The target, a response regulator receiver domain-containing protein from Chitinophaga: MKKKILIVEDEFIVAEDIQLTLQRAGYEVTDIAISVPAAIQSINDRLPELVLLDIFLQGPESGLELGKELDSRAIPFIYLTANNNPQIQAAARRTNPKAFMAKPFRDKDLLANVQRALLAP

The starting design, a 63-residue minibinder: MNFEETAEYYIKILKNAGGTEKEAKELYEKLKELYEKGLFDNYEAQLKALKEVVAEVKKERAQ

Predicted starting complex, target first:
């Protein structure tokens, strides 16, 4: 069975590119969610094994809100971020992500982080 | 990432959206202008450049 990944990104052309990269590498993408409520609903419908999450989903705090929820549910996740604000990064680290990835990123770096995050703790 | 790797990232997204080599060259030049003006680290400007060219692709396909 293919490992299941949820993409949470409100810029659809970026999300589609990530989806294609993951699919070509043999992963299943369960959904592209553009908001926190949509992501929560998607998780409830079909539990992913990993979530890729933009910190600045619809604003600076909504990605952190989802990260806290994923941490509380013990769902592994990676932050994708264009933001280098130290306060936001510190808050994000407290949600226990598997990794941070700066946008833009190389496909090979994305796939390496995804593979590592899917390895058992 | 250096400039060429950054340009490759956005051109890949453009081609996935239906862009041709013509639009890829246009996007490359837009990104090069940002780089030369010291705006290389500005994700919002880079994304805006991408979205402008993608919008042109979609207009041409709609005809």
């Amino acid at each position: 069975m293919k490992k299941k990944i949820l993409i949470v990104e409100d810029e659809f052309i970026v999300a589609e590119d990530i989806q294609l990269t993951l699919q070509r590498a043999g992963y299943e993408v369960t959904d592209i969610a553009i908001s926190v409520p949509a992501a929560i609903q998607s998780i409830n419908d079909r539990l992913p094994e990993l979530v890729l999450l933009d910190i600045f989903l619809q604003g600076p705090e909504s990605g952190l809100e989802l990260g806290k929820e994923l941490d509380s549910r013990a769902i592994p996740f990676i932050y994708l971020t264009a933001n280098n604000n130290p306060q936001i990064q510190a808050a994000a680290r407290r949600t226990n992500p598997k990794a941070f990835m700066a946008k833009p990123f190389r496909d090979k770096d994305l796939l390496a982080n995804v593979q590592r995050a899917l390895l058992a703790p | 990432m250096n400039f060429e790797e950054t340009a490759e990232y956005y051109i890949k997204i453009l081609k996935n959206a239906g862009g041709t080599e013509k639009e890829a060259k246009e996007l490359y030049e837009k990104l090069k202008e940002l780089y030369e003006k010291g705006l290389f680290d500005n994700y919002e400007a880079q994304l805006k450049a991408l979205k402008e060219v993608v919008a042109e692709v979609k207009k041409e396909r709609a005809q």

The site comprised target residues I13, V14, D17, L20, T21, R24 and D107 on helices, K103 on a strand, and E11, A82, P104, F105 and R106 in loops. The binder met it mainly through helices 1 and 3. All structures and binding effects described here came from prediction, not from experiment. Each mutant was compared with its parent, the best design up to that point, and mutations always refer to the binder.

## Mutant 1

With T6L/I13V/L47I/K51S, predicted association with the target was strongly disfavored relative to the parent. In helix 1, L6 packed against target P104, which threonine had only grazed, and V13 still met target I13 and D17. In helix 3, I47 stayed against target E11, but S51, short and uncharged, gave up the lysine's salt bridge to it. Binder K12 also lost its hydrogen bond to target T21. The missing salt bridge was a plausible cost, though the four mutations could not be separated.

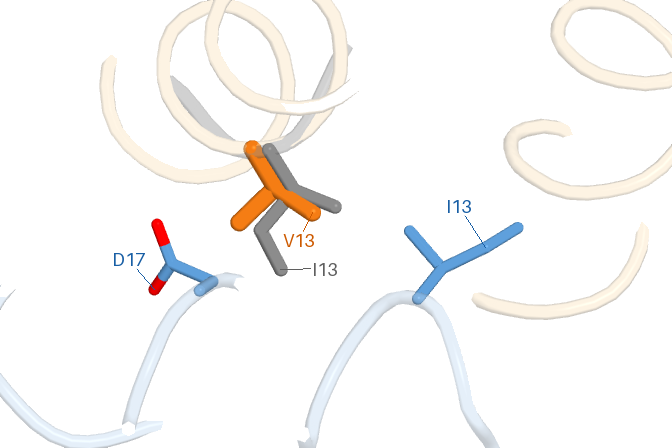
I13V beside target I13 and D17, with the old side chain gray, the new one orange and target residues blue. Dashes in these pictures mark polar contacts in a single prediction; the discussion ignores those that don't recur across predictions.

## Mutant 2

V54M left the parent as the better predicted binder. The longer methionine, on helix 3, packed against target I13, which valine had barely reached, while the hydrogen bond from binder K12 to target T21 disappeared. The extra hydrophobic contact brought no net benefit, and the contacts gave no firm reason why.

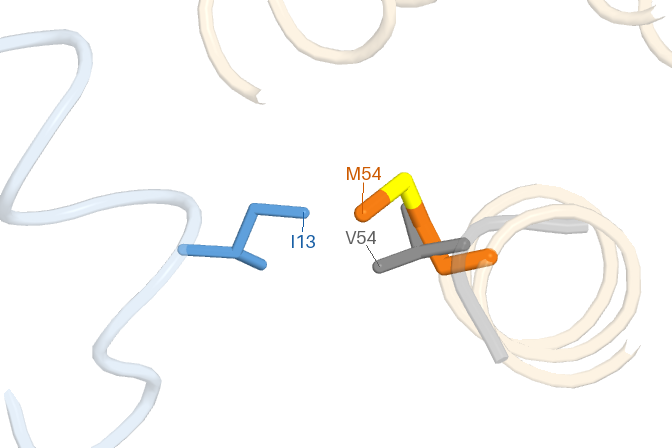
V54M with target I13.

## Mutant 3

Carrying E5Q/T6F/Y9L/N16Y, the modelled complex appeared far less stable than the parent's. No reliable pose emerged, so only the old contacts could be read. In helix 1, E5 had formed a salt bridge with target R106, T6 had brushed target P104, Y9 had lain against target P104 and F105, and N16 had hydrogen-bonded to target D17. Losing a charge and an aromatic ring while adding bulk elsewhere offered several possible causes.

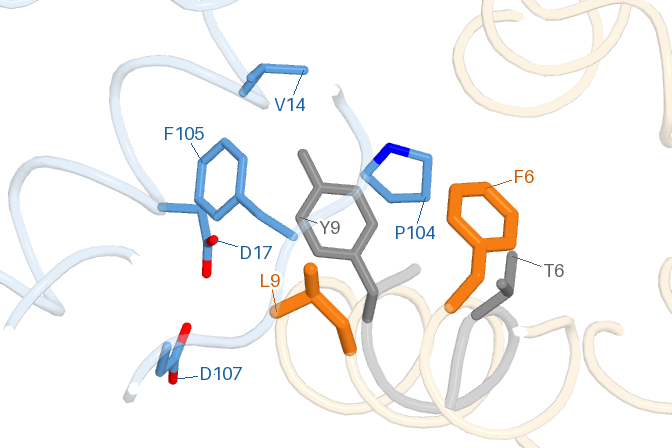
Y9L and T6F laid onto the parent's pose, with target V14, D17, P104, F105 and D107.

## Mutant 4

For M1Y/Y9L/I13Y/Y43L, computed association was heavily disfavored, and the binder could not be placed with confidence. All four original residues had provided packing: M1 against the target's P104–R106 loop, Y9 against target P104 and F105, I13 against target I13 and D17, and Y43 against target A82 and K103. Swapping aliphatic and aromatic shapes may have spoiled the fit at any of them.

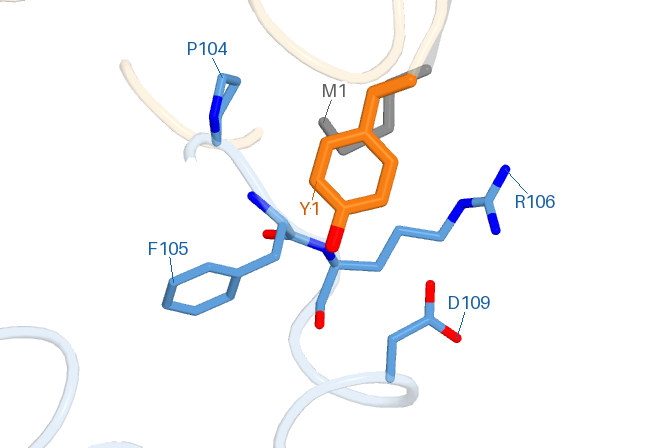
M1Y superposed on the parent's pose, with target P104, F105, R106 and D109.

## Mutant 5

Against E5D/Y9M/L50I/K51R, the parent was predicted to bind much better. The mutant had no dependable pose, although D5 and R51 kept the charges that had paired with target R106 and E11. I50 put a beta-branched side chain where leucine had packed on target I13, and M9 replaced a flat ring with a flexible chain. Preserving charge and hydrophobicity was apparently not enough.

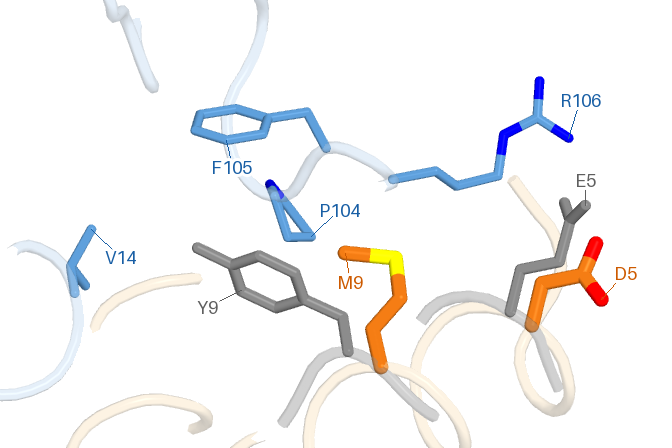
Y9M and E5D near target V14, P104, F105 and R106.

## Mutant 6

With E5W/Y9I/K12Q/L47F, the predicted complex looked much less stable, and its geometry was uncertain. The mutations removed the charges behind the salt bridges from E5 to target R106 and from K12 to target D17 and D107. They also took away the Y9 ring and enlarged the residue beside target E11. No single change could be blamed.

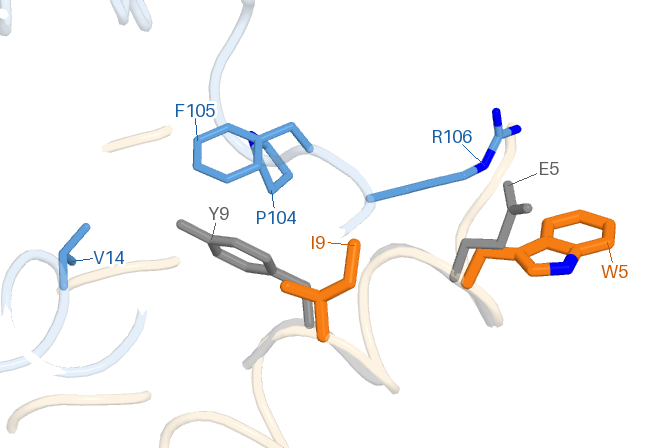
Y9I and E5W placed on the parent's pose, with target V14, P104, F105 and R106.

## Mutant 7

For the binder carrying K51E, predicted association was disfavored relative to the parent. The helix 3 lysine had packed along target E11 and formed a salt bridge with it, whereas glutamate brought a negative charge close to that carboxylate. Attraction had presumably become repulsion, and this single mutation argued for a positive charge here.

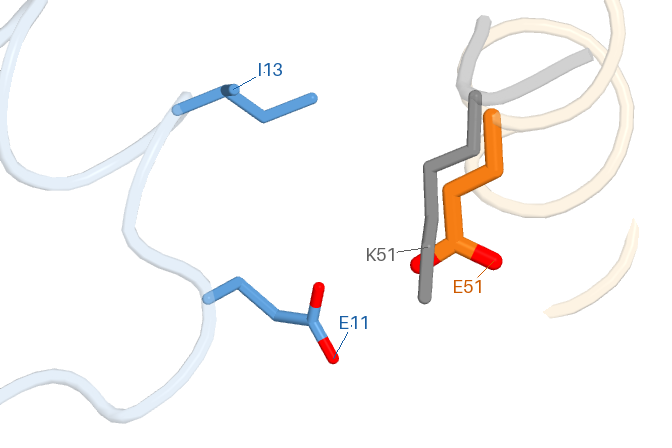
K51E with target E11 and I13.

## Mutant 8

N16E matched the parent in predicted binding, and was not kept. Asparagine had hydrogen-bonded to target D17 and packed on target L20. Glutamate lost that bond and sat near the like charge of D17, but packed against both residues. The added packing may have offset the repulsion, or this position may simply have mattered less than 51.

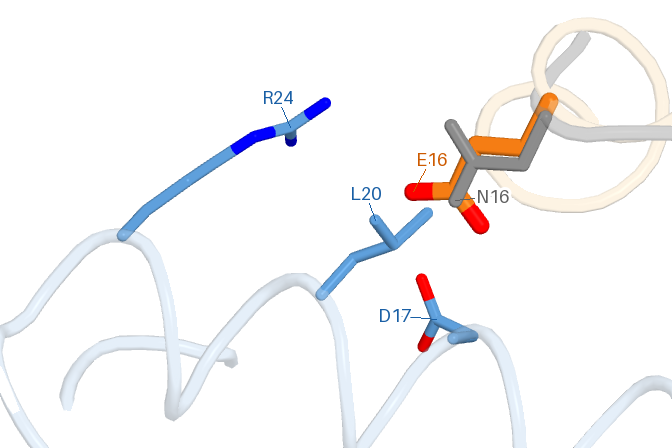
N16E with target D17, L20 and R24.

## Mutant 9

Carrying Y9D/Q46N/L50R/K51Y, the complex appeared far less stable in the prediction, with no trustworthy pose. Charges replaced two packing residues, Y9 on target P104 and F105 and L50 on target I13, and Y51 could not supply the salt bridge to target E11. Q46 had only skimmed target P104. Charged groups probably suited those nonpolar surfaces poorly.

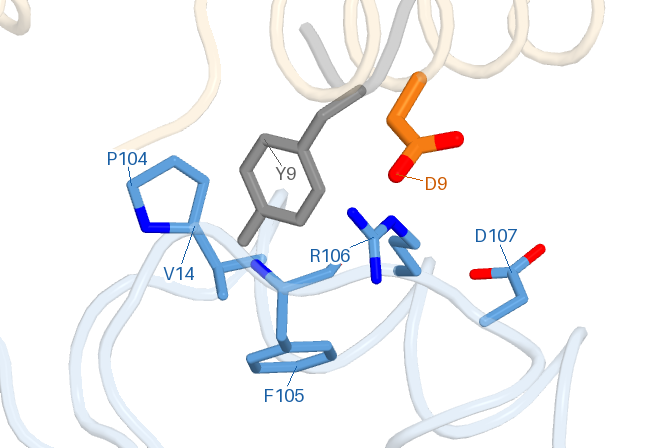
Y9D overlaid on the parent's pose, with target V14, P104, F105, R106 and D107.

## Mutant 10

With Y9K alone, predicted association was strongly disfavored, and that one change abolished the confident pose. Tyrosine had offered a broad, rigid face to the rings of target P104 and F105, which a flexible, charged lysine would struggle to imitate. Every earlier mutant without a reliable pose had also lost Y9, to leucine, methionine, isoleucine or aspartate. That suggested a need for the ring itself, although only lysine was tested in isolation.

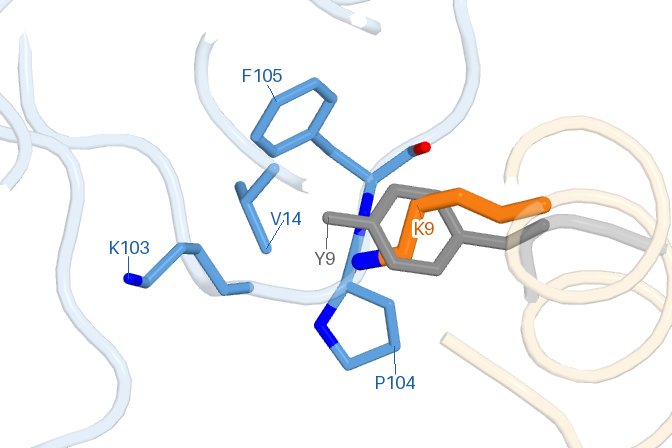
Y9K set on the parent's pose, with target V14, K103, P104 and F105.

## Mutant 11

E5D was expected to bind about as well as the parent, which was retained. Aspartate was one methylene shorter than glutamate, yet still formed the salt bridge from helix 1 to target R106. Either acid seemed to serve, making E5D an unlikely sole cause of the result for mutant 5.

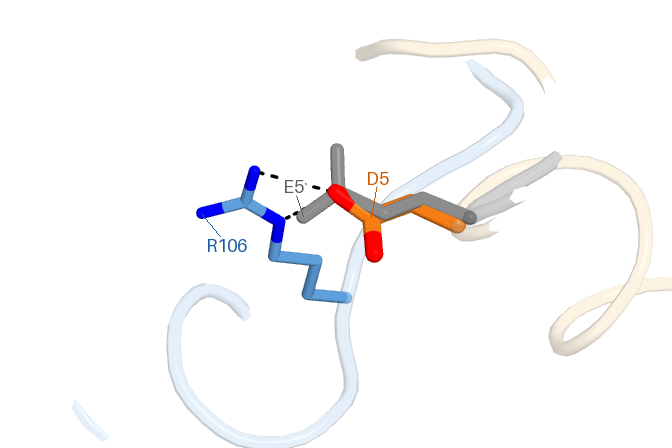
E5D with target R106.

## Mutant 12

Carrying Y10H, the modelled complex appeared more stable than the parent's, and this mutant became the new parent. Tyrosine had packed on target P104, while histidine made no persistent target contact. Instead, binder T6 now packed on target P104, and binder V54 on target I13. The smaller ring may have let helices 1 and 3 settle more closely against the target, an indirect effect that the contacts suggested but did not establish.

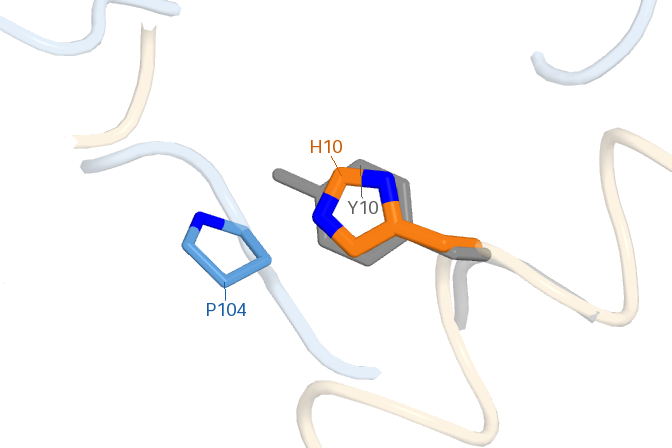
Y10H with target P104.

## Mutant 13

For N16R/F40I/Q46T/R61Q, predicted association was favored over the Y10H parent, and all four mutations were carried forward. Where asparagine had made a hydrogen bond to target D17, arginine formed a salt bridge, bonded to its backbone and packed against it. R16 also kept the packing on target L20 and hydrogen-bonded to target T21, though it approached the like charge of target R24.

I40, in a loop, and T46 and Q61, in helix 3, made no lasting target contacts. Elsewhere, binder Y43 gained packing on target P104 as binder T6 lost it, and binder K12 lost its bond to target T21. R16 was the most visible change, but contacts alone could not assign it the credit.

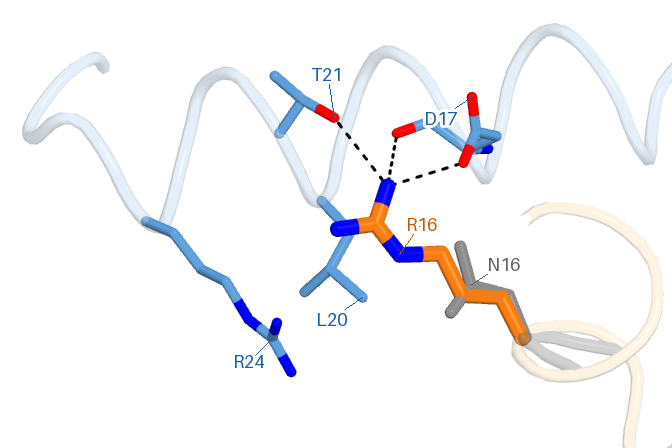
N16R with target D17, L20, T21 and R24.

## Mutant 14

The reversion R16N matched the parent in predicted binding, so R16 stayed. Asparagine returned to its hydrogen bond with target D17 and its packing on target L20, and binder K12 recovered its bond to target T21. Arginine's richer contacts were thus worth little overall, perhaps offset by repulsion from target R24. The preceding gain more likely involved F40I, Q46T or R61Q, which were never separated.

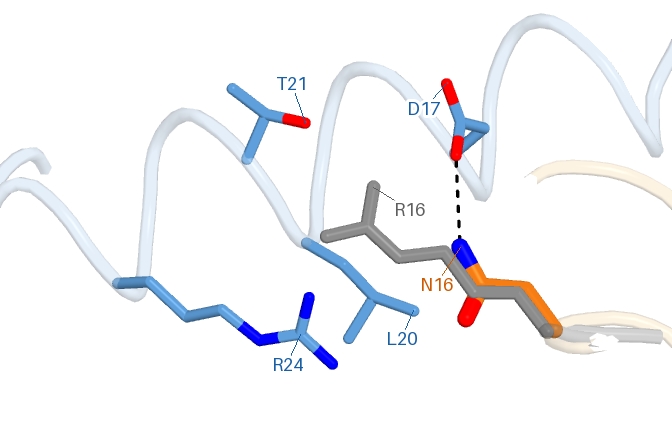
R16N with target D17, L20, T21 and R24.

## Mutant 15

With E5Y/Y43Q/L50M/K51R, the computed complex appeared far less stable than the parent's, and no convincing pose was found. Y5 lacked the charge to pair with target R106, and Q43 lacked the ring that had packed on target A82, K103 and P104. M50 and R51 reshaped the side chains that had met target I13 and E11. Y9 was intact, so it could not hold the interface unaided.

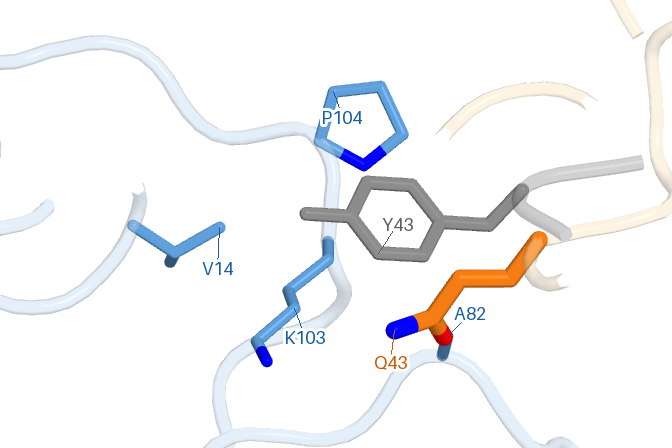
Y43Q near target V14, A82, K103 and P104.

## Mutant 16

For the binder carrying N42D, predicted association was on par with the parent, and the mutation was not adopted. Neither asparagine nor aspartate at this loop position touched the target consistently, so the added charge presumably had little to act on.

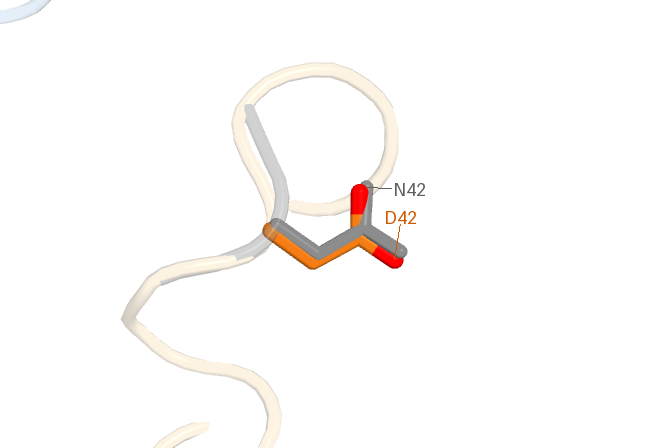
N42D, with no target residue close enough to be drawn.

## The final design

The best design was mutant 13, carrying Y10H/N16R/F40I/Q46T/R61Q relative to the start. It had a confidently modelled interface and was predicted to bind far better than the starting design.

Its sequence: MNFEETAEYHIKILKRAGGTEKEAKELYEKLKELYEKGLIDNYEATLKALKEVVAEVKKEQAQ

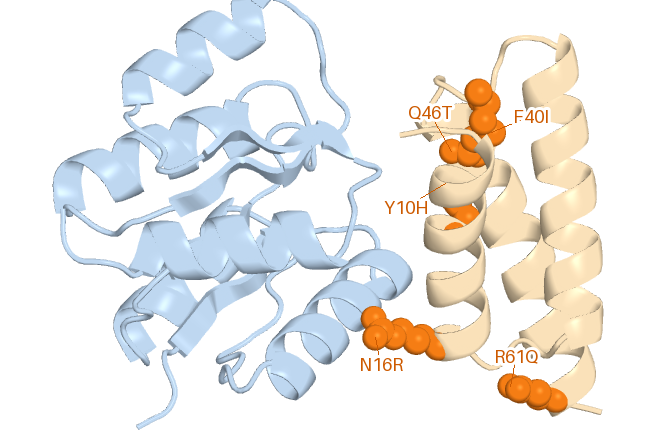
The final complex, with the target pale blue, the binder pale orange and side chains that differ from the start as orange spheres.

## What this target wanted

The predictions favored a packed core supported by complementary charges. The clearest requirement was binder Y9, lying against target P104 and F105. Binder M1 and Y43 packed around the same loop, I13, L50 and V54 covered target I13, and L47 lay against target E11. Most of these were varied only in combination, so their individual importance remained uncertain.

Among the charges, the models favored lysine at binder position 51 facing target E11, accepted either acid at position 5 facing target R106, and retained K12 between target D17 and D107. Position 16 tolerated asparagine, glutamate or arginine. Position 10 did better with histidine than tyrosine, despite losing its direct contact.

The changes to avoid, on these predictions, were replacing Y9, putting an acid at 51, lengthening V54 to methionine and altering several interface residues at once. Additional contacts did not by themselves improve predicted binding, and the gains seemed to come from residues with little or no direct hold on the target.